# Fitting a helical minibinder to a subtilisin inhibitor domain

The starting design is an 82-residue minibinder whose two helices, joined by a loop, lie against the strands of its target, a subtilisin inhibitor domain-containing protein from Nonomuraea. All structures and binding outcomes here are computed predictions, not measurements.

Target sequence: MLLLVADKRFTVLICDPGQVHRSTHPKARQACDALAAVDGVPSRLKQAGTIMCTMESDPVPVSAIGMWDGRLSMHMRTYGNRCELGVSTGPVFDF

Starting binder: DPKLMKRVREVFIELNKLAPVQKRIDALLAEAAKLGESPDDLSPENRAKYDKIRAENAVLSKPFSAIMENAAGRLIEMQAQQ

Computed backbone of the complex, before any changes:
Amino acid sequence: MLLLVADKRFTVLICDPGQVHRSTHPKARQACDALAAVDGVPSRLKQAGTIMCTMESDPVPVSAIGMWDGRLSMHMRTYGNRCELGVSTGPVFDF
Amino acid sequence: DPKLMKRVREVFIELNKLAPVQKRIDALLAEAAKLGESPDDLSPENRAKYDKIRAENAVLSKPFSAIMENAAGRLIEMQAQQ
Repeated sequence: MLLLVADKRFTVLICDPGQVHRSTHPKARQACDALAAVDGVPSRLKQAGTIMCTMESDPVPVSAIGMWDGRLSMHMRTYGNRCELGVSTGPVFDF
Repeated sequence: DPKLMKRVREVFIELNKLAPVQKRIDALLAEAAKLGESPDDLSPENRAKYDKIRAENAVLSKPFSAIMENAAGRLIEMQAQQ
């Protein structure tokens, strides 16, 4: 169960088996799959392939905190713009 | 909704009260990162180290579990009323 914050928005993501529907995240299943691939550590998220982003400065502060498989998971970072956020985190902060 | 964001900030403040445990957990996560990018790709020796790190993290994380369940439940309820 993770509390995810991006700029002025937040969502609750629940990835426990059979419980994903309790999430308020609009892409909860995809976000859970992405996090499972990195054992619930958001700082390890990487999008496959090569995507070029503009150098536009439009900072997006993000935070994640909660429990993954009984362990604390935490992440705090500011991405330079929405494109960089999407390239780095995929569906996880796409809400 | 500023009220919901205030509740989110309160959750982070409450978790900061456990800062010594949080520092140890951050160190454990840093140790795990040195083993590799993916737990599925680790050698048997490094997987055993990774599993030990995960087990210690789980023990230290217990006090946060109840805080997170309560905080997340409240936030879901407040969003449903919007």

In helix 1 of the binder, Leu4, Val8, Phe12 and Leu15 cover a largely nonpolar surface formed by the target's Leu3, Phe10, Ser63 and Ile65. Helix 2 runs from the target's Arg71 and Leu72, past Met67 and Met1, to Phe10 and Thr24. At the rim, the binder's Glu37 forms a salt bridge with target Lys46, and its Arg54 pairs with target Asp39 and Asp69.

Each new design adds binder mutations to the current lead, the best design so far, and is compared with it.

## Around the target's Phe10 and Leu72

Grafting Q22I and Q79M onto the starting design greatly improves its predicted grip on the target. In helix 1, Ile22 rests on target Met74, as Gln22 does before it. In helix 2, Met79 keeps the contacts with target Phe10 and Thr24 but gives up glutamine's hydrogen bond to Thr24. The binder's Met5 also reaches target Phe10, while its Ile76 leaves Thr24. Greater burial of nonpolar surface might help, but these small changes do not clearly explain so large a gain. This design becomes the current lead.

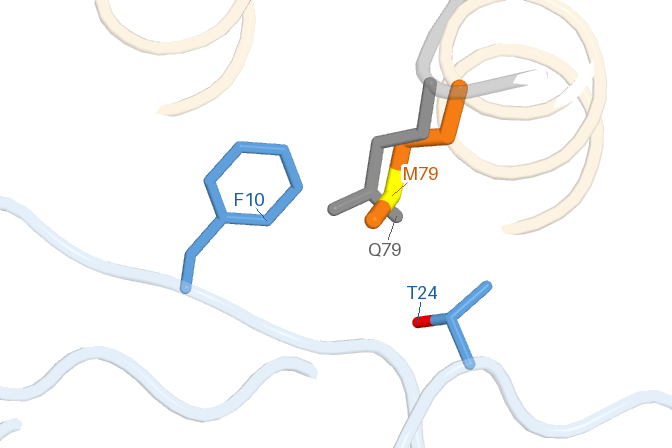
Q79M beside target Phe10 and Thr24, with the old side chain in gray, the new one in orange and target residues in blue. Each close-up shows one of several predicted models, with close polar atoms joined by dashes; the text follows the consensus of the predictions, so the two can differ.

The next design models I25M, A32G and F64A, which appear to impair binding severely. In the lead, binder Ile25 and Phe64 both lean on target Leu72 from opposite helices, and the backbone of Ala32 hydrogen-bonds to target Arg44. The variant cannot be placed with confidence. Removing the aromatic ring could leave a hollow beside Leu72, and glycine could weaken helix 1, but the effects cannot be separated.

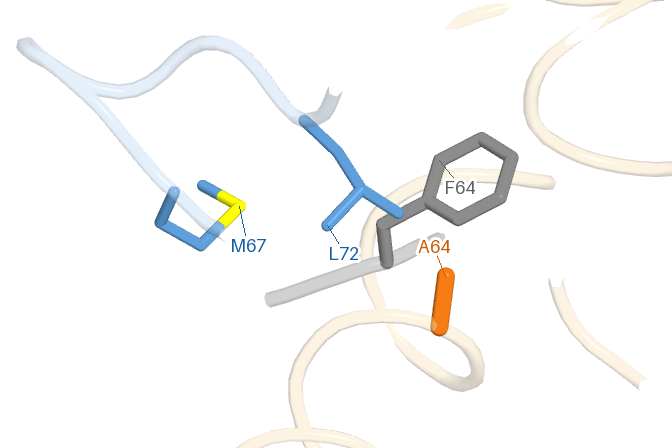
F64A beside target Met67 and Leu72.

With N57F and A72L, the modelled complex seems much more loosely bound. Both mutations enlarge helix 2 residues that already touch the target: Asn57 lies against target Arg71, and Ala72 against target Met1. No reliable binding arrangement emerges, possibly because one site or both lack room for more bulk.

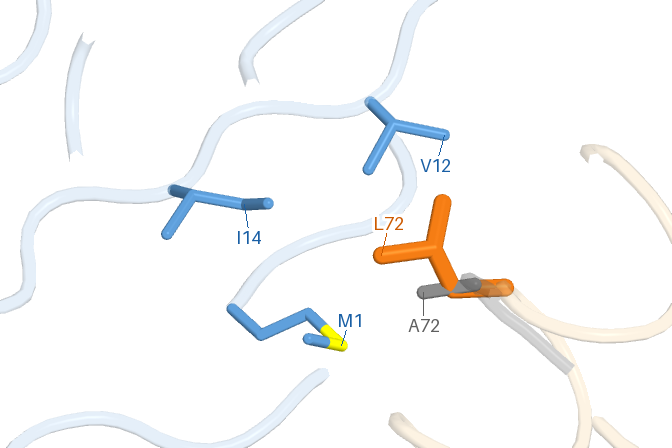
A72L near target Met1, Val12 and Ile14, with the variant laid onto the earlier design's pose.

Pairing N57F with I76Q has a strongly unfavorable effect on predicted binding. Binder Ile76 normally covers target Val12, a nonpolar partner that offers a glutamine side chain no hydrogen bond. The binder's position again becomes uncertain. N57F is common to this design and the previous one, which casts suspicion on it without isolating it.

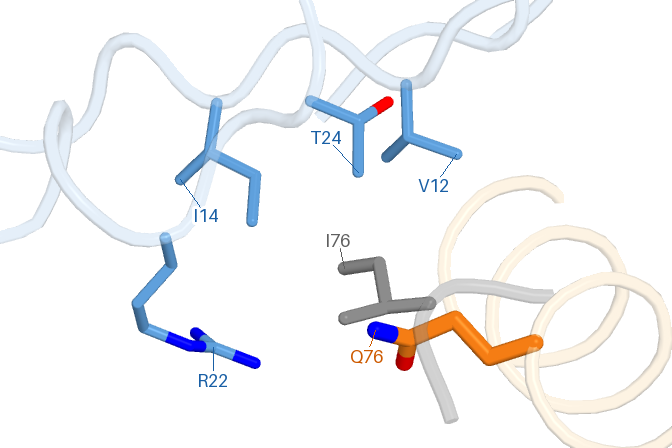
I76Q near target Val12, Ile14, Arg22 and Thr24, with the variant laid onto the earlier design's pose.

In a word, the prediction for L4A, N70K and M79Q is better. Ala4, near the start of helix 1, still touches target Phe10 despite being smaller than leucine. Position 70 in helix 2 has no steady partner as either asparagine or lysine. The restored Gln79 keeps the packing against target Phe10 and Thr24 and adds hydrogen bonds to Thr24 and the Phe10 backbone. Binder Ile76 regains target Thr24, and a backbone hydrogen bond with target Arg44 passes from binder Ala32 to Glu37.

Glutamine plausibly suits this site because its amide can satisfy polar groups while its methylenes pack, although the three mutations share the credit. All three are carried forward in the new lead.

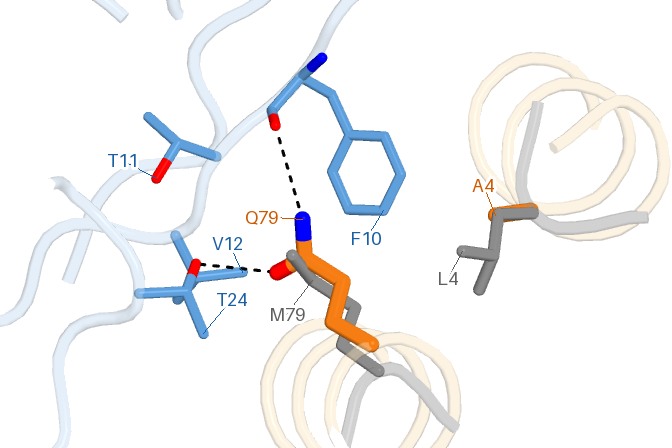
M79Q and L4A with target Phe10, Thr11, Val12 and Thr24.

## The middle of the helices and the connecting loop

Adding I22L, D26N and L29R to the current lead sharply loosens its predicted grip. Along this stretch of helix 1, Ile22 sits on target Met74, Asp26 grazes the same residue, and Leu29 only brushes target Val41. The mutations change one side chain's branching, remove a negative charge and add a positive one. The model finds no convincing placement, and such light contacts do little to explain why.

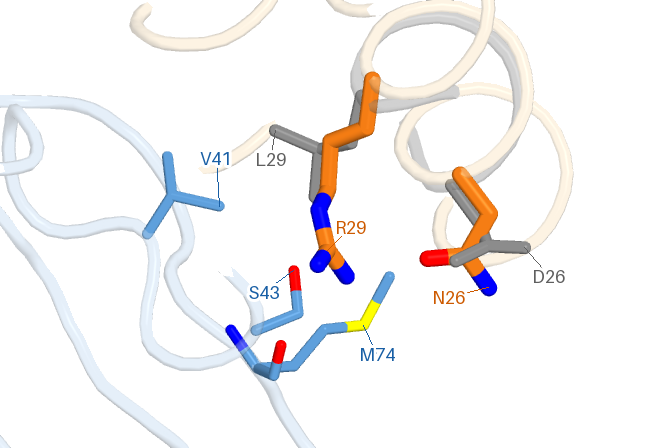
L29R and D26N near target Val41, Ser43 and Met74, with the variant laid onto the earlier design's pose.

Modelled together, I22Q and N57F appear to weaken binding greatly. They alter the binder's contacts with target Met74 and Arg71, respectively, and leave no dependable pose. N57F has now given a similar result with three different partners, suggesting that a large ring is a poor substitute for the compact, polar Asn57.

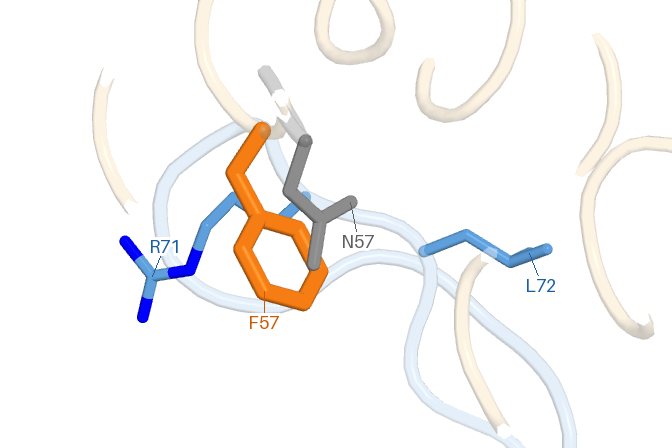
N57F beside target Arg71 and Leu72, with the variant laid onto the earlier design's pose.

With D26E, E37A and Y50I, the complex is predicted to be far less tightly bound. In the lead, the binder's loop residue Glu37 pairs with target Lys46, and Tyr50 in helix 2 hydrogen-bonds to target Asp39. Alanine and isoleucine lack the groups needed for those bonds, while D26E lengthens a side chain at the fringe of target Met74. The variant docks only uncertainly, perhaps because two polar links disappear together.

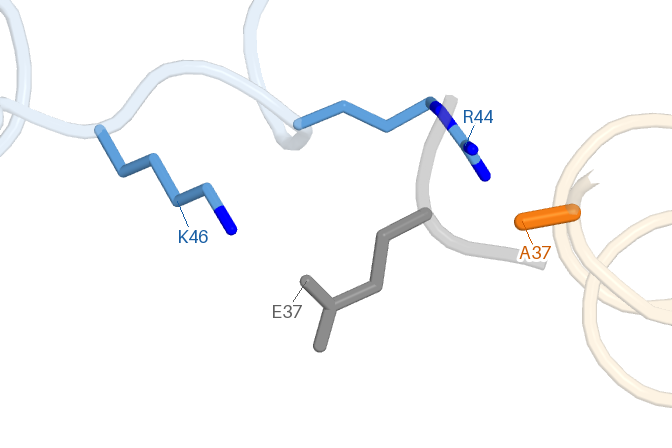
E37A near target Arg44 and Lys46, with the variant laid onto the earlier design's pose.

The combination of I22Q and S65D is strongly unfavorable for computed binding. Glutamine replaces the isoleucine resting on target Met74, and aspartate replaces a helix 2 serine that just skims target Met67. No trustworthy pose remains. A charge beside that nonpolar side chain could be costly, and aspartate is a poor helix former, but this pair alone cannot assign the cause.

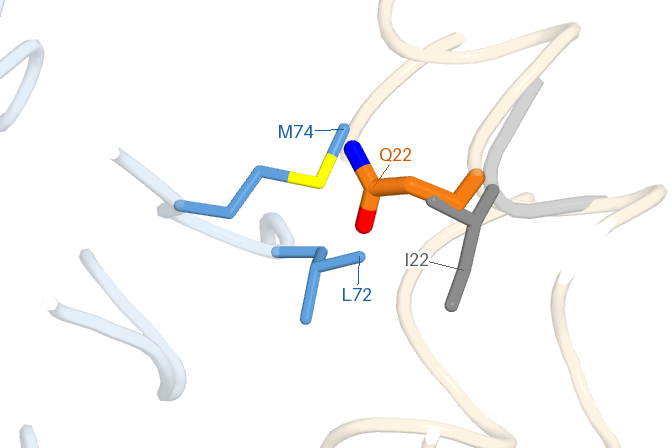
I22Q near target Leu72 and Met74, with the variant laid onto the earlier design's pose.

## Helix 2 and the target's first strands

Taken together, A33S, L75I and Q79M are predicted to be much worse. Binder Ala33 has only a glancing contact with target Arg44, whereas Leu75 nestles against target Leu3 and Phe10. Isoleucine branches closer to the backbone and may fit that surface less well, while methionine cannot make the hydrogen bonds of Gln79. The model cannot settle on a pose. An earlier lead accommodates Met79, so the companion mutations or the changed background probably matter.

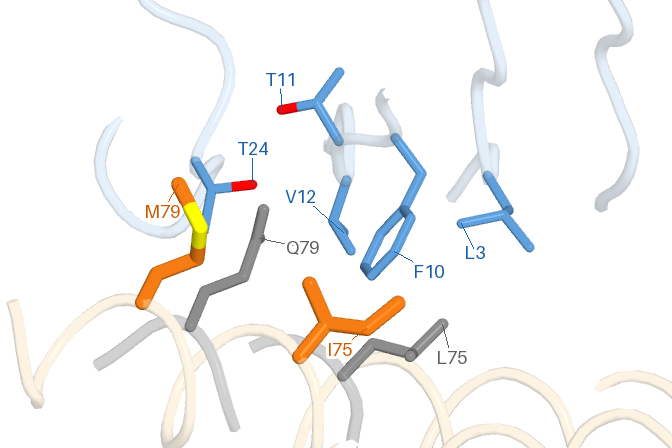
L75I and Q79M with target Leu3, Phe10, Thr11, Val12 and Thr24.

Introducing E37W, M68Q and I76T greatly weakens the lead's expected hold on the target. Trp37 cannot form the loop's salt bridge with target Lys46. Binder Met68 normally spreads across target Ile65, Gly66 and Met67, and Ile76 covers target Val12 and Thr24. Making both more polar probably costs hydrophobic packing, although the resulting pose is too uncertain to confirm this.

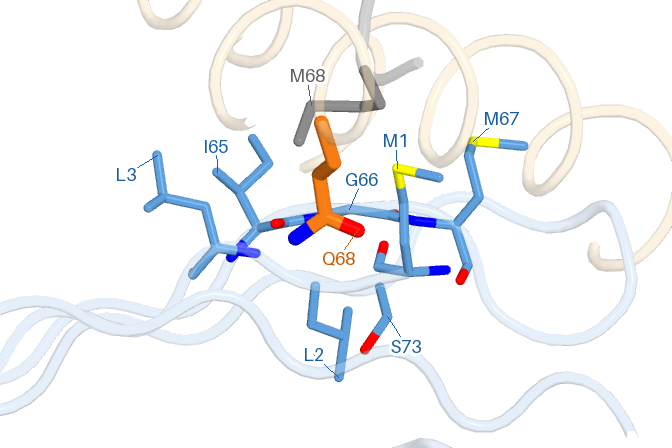
M68Q near target Met1, Leu2, Leu3, Ile65, Gly66 and Met67, with the variant laid onto the earlier design's pose.

The model next takes G36Y, A72R and Q79V, which appear to impair binding heavily. Binder Gly36 makes a backbone hydrogen bond to target Arg44, and tyrosine may restrict the loop's shape. Arginine brings bulk and charge to the spot where Ala72 meets target Met1, and valine lacks the reach and amide of Gln79. Any of these could explain the loss of a well-defined pose.

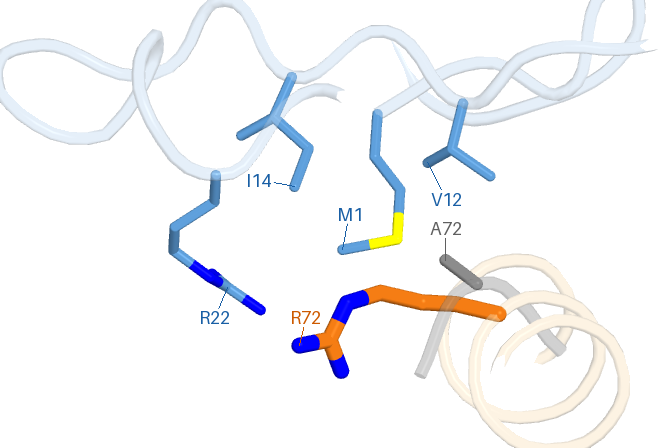
A72R near target Met1, Val12, Ile14 and Arg22, with the variant laid onto the earlier design's pose.

With Y50L and E69D, the modelled complex seems far looser. Leucine removes the hydroxyl through which binder Tyr50 bonds to target Asp39. Aspartate keeps the charge of binder Glu69 but shortens a side chain that lies against target Met1. The binder has no assured position, so even a seemingly conservative change cannot be assumed harmless here.

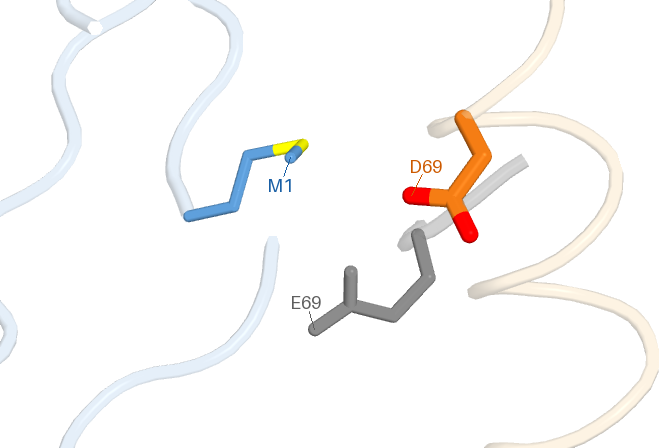
E69D beside target Met1.

## Helix 1 along the target's strands

The effect of I22Q with A66E is favorable for predicted binding. Where Ile22 rests on target Met74, Gln22 packs against target Leu72 and hydrogen-bonds to its backbone. Position 66 in helix 2 makes no lasting contact before or after. Binder Ala19 now meets target Met74, and Phe12 gains contacts with target Leu3 and Ala64. Meanwhile, binder Tyr50 and Arg54 lose their bonds to target Asp39, and Glu37 loses its backbone bond to target Arg44.

The binder seems to trade polar links at the rim for a closer fit on the strands. I22Q also occurs in two much weaker designs, so its value evidently depends on its partners, and neither mutation earns sole credit. Both enter the new lead.

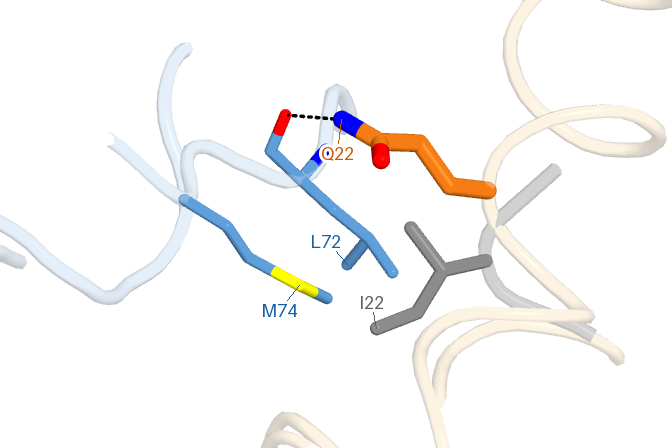
I22Q beside target Leu72 and Met74, with the old binder laid onto the new pose.

The computed verdict on V8I, A72L and I76Q is much worse. Binder Val8 fits against target Leu3 and Phe10, where an extra methyl group may crowd the surface. The other mutations again enlarge the residue facing target Met1 and put an amide against target Val12. As in the earlier designs containing either of those two, the binding arrangement is unresolved, so little can be inferred about V8I itself.

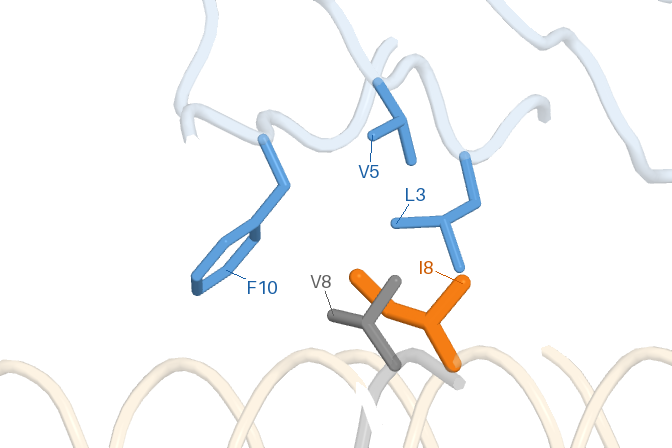
V8I with target Leu3, Val5 and Phe10.

Grafting F12M and L35Q onto the current lead greatly loosens its predicted grip. Binder Phe12 spans target Leu3, Val5, Ser63, Ala64 and Ile65, whereas Met12 holds no steady contact. Position 35, at the end of helix 1, has no consistent target partner in either form. Binder Val8 also leaves target Leu3 and Phe10, and Met5 leaves target Lys8, although Ala72 picks up target Val12. The likeliest reading is that the broad, rigid ring seats this part of helix 1 in a way flexible methionine cannot.

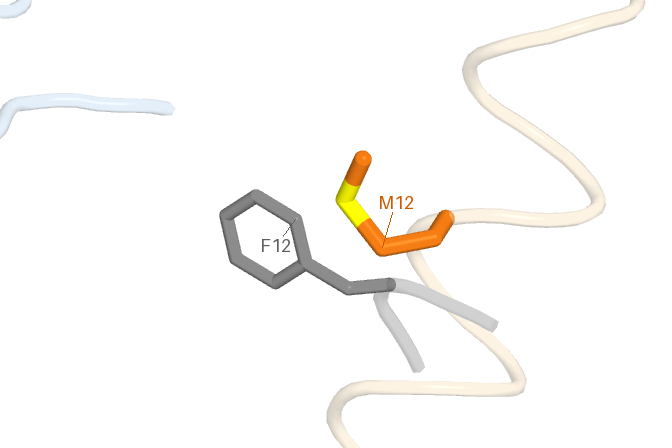
F12M, with the old binder laid onto the new pose and no target residue close enough to be drawn.

## The resulting complex

The best design overall is the lead formed by adding I22Q and A66E. It has a confidently modelled interface and is predicted to bind far better than the start. Because positions 22 and 79 both return to glutamine, its only net mutations are L4A, A66E and N70K. The last two make no steady target contact, so any benefit from them is presumably indirect.

Final binder: DPKAMKRVREVFIELNKLAPVQKRIDALLAEAAKLGESPDDLSPENRAKYDKIRAENAVLSKPFSEIMEKAAGRLIEMQAQQ

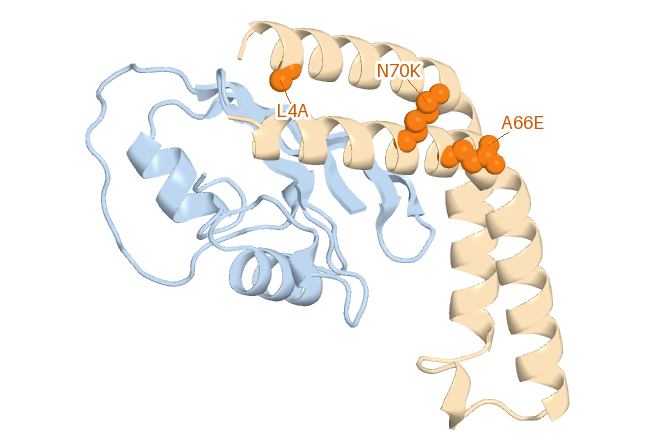
The whole final complex, with the target in pale blue, the binder in pale orange and side chains that differ from the start as orange spheres.

## What this target wants from a binder

The predictions favor a nonpolar face laid across the target's strands. In helix 1, aromatic Phe12 appears central, with Val8 on target Leu3 and Phe10, and Leu15 on target Ile65. A small alanine suffices at binder position 4. Binder Ile25 and Phe64 share target Leu72, while Met68, Leu75 and Ile76 extend the hydrophobic cover toward target Met1, Phe10 and Val12.

Around that face, the predictions favor amides that can reach the target's backbone: binder Gln22 to Leu72, Asn57 to Gly70, and Gln79 to Phe10. Nonpolar residues at binder positions 22 and 79 are also tolerated in some backgrounds. Salt bridges join binder Arg54 to target Asp69 and binder Glu69 to target Arg22, whereas the bonds to target Asp39 seem dispensable.

Since every design combines mutations, the cautions are inferences. The predictions favor keeping the rings at binder positions 12 and 64, and avoiding phenylalanine at 57, bulky side chains at 72, and polar replacements at 68 and 76.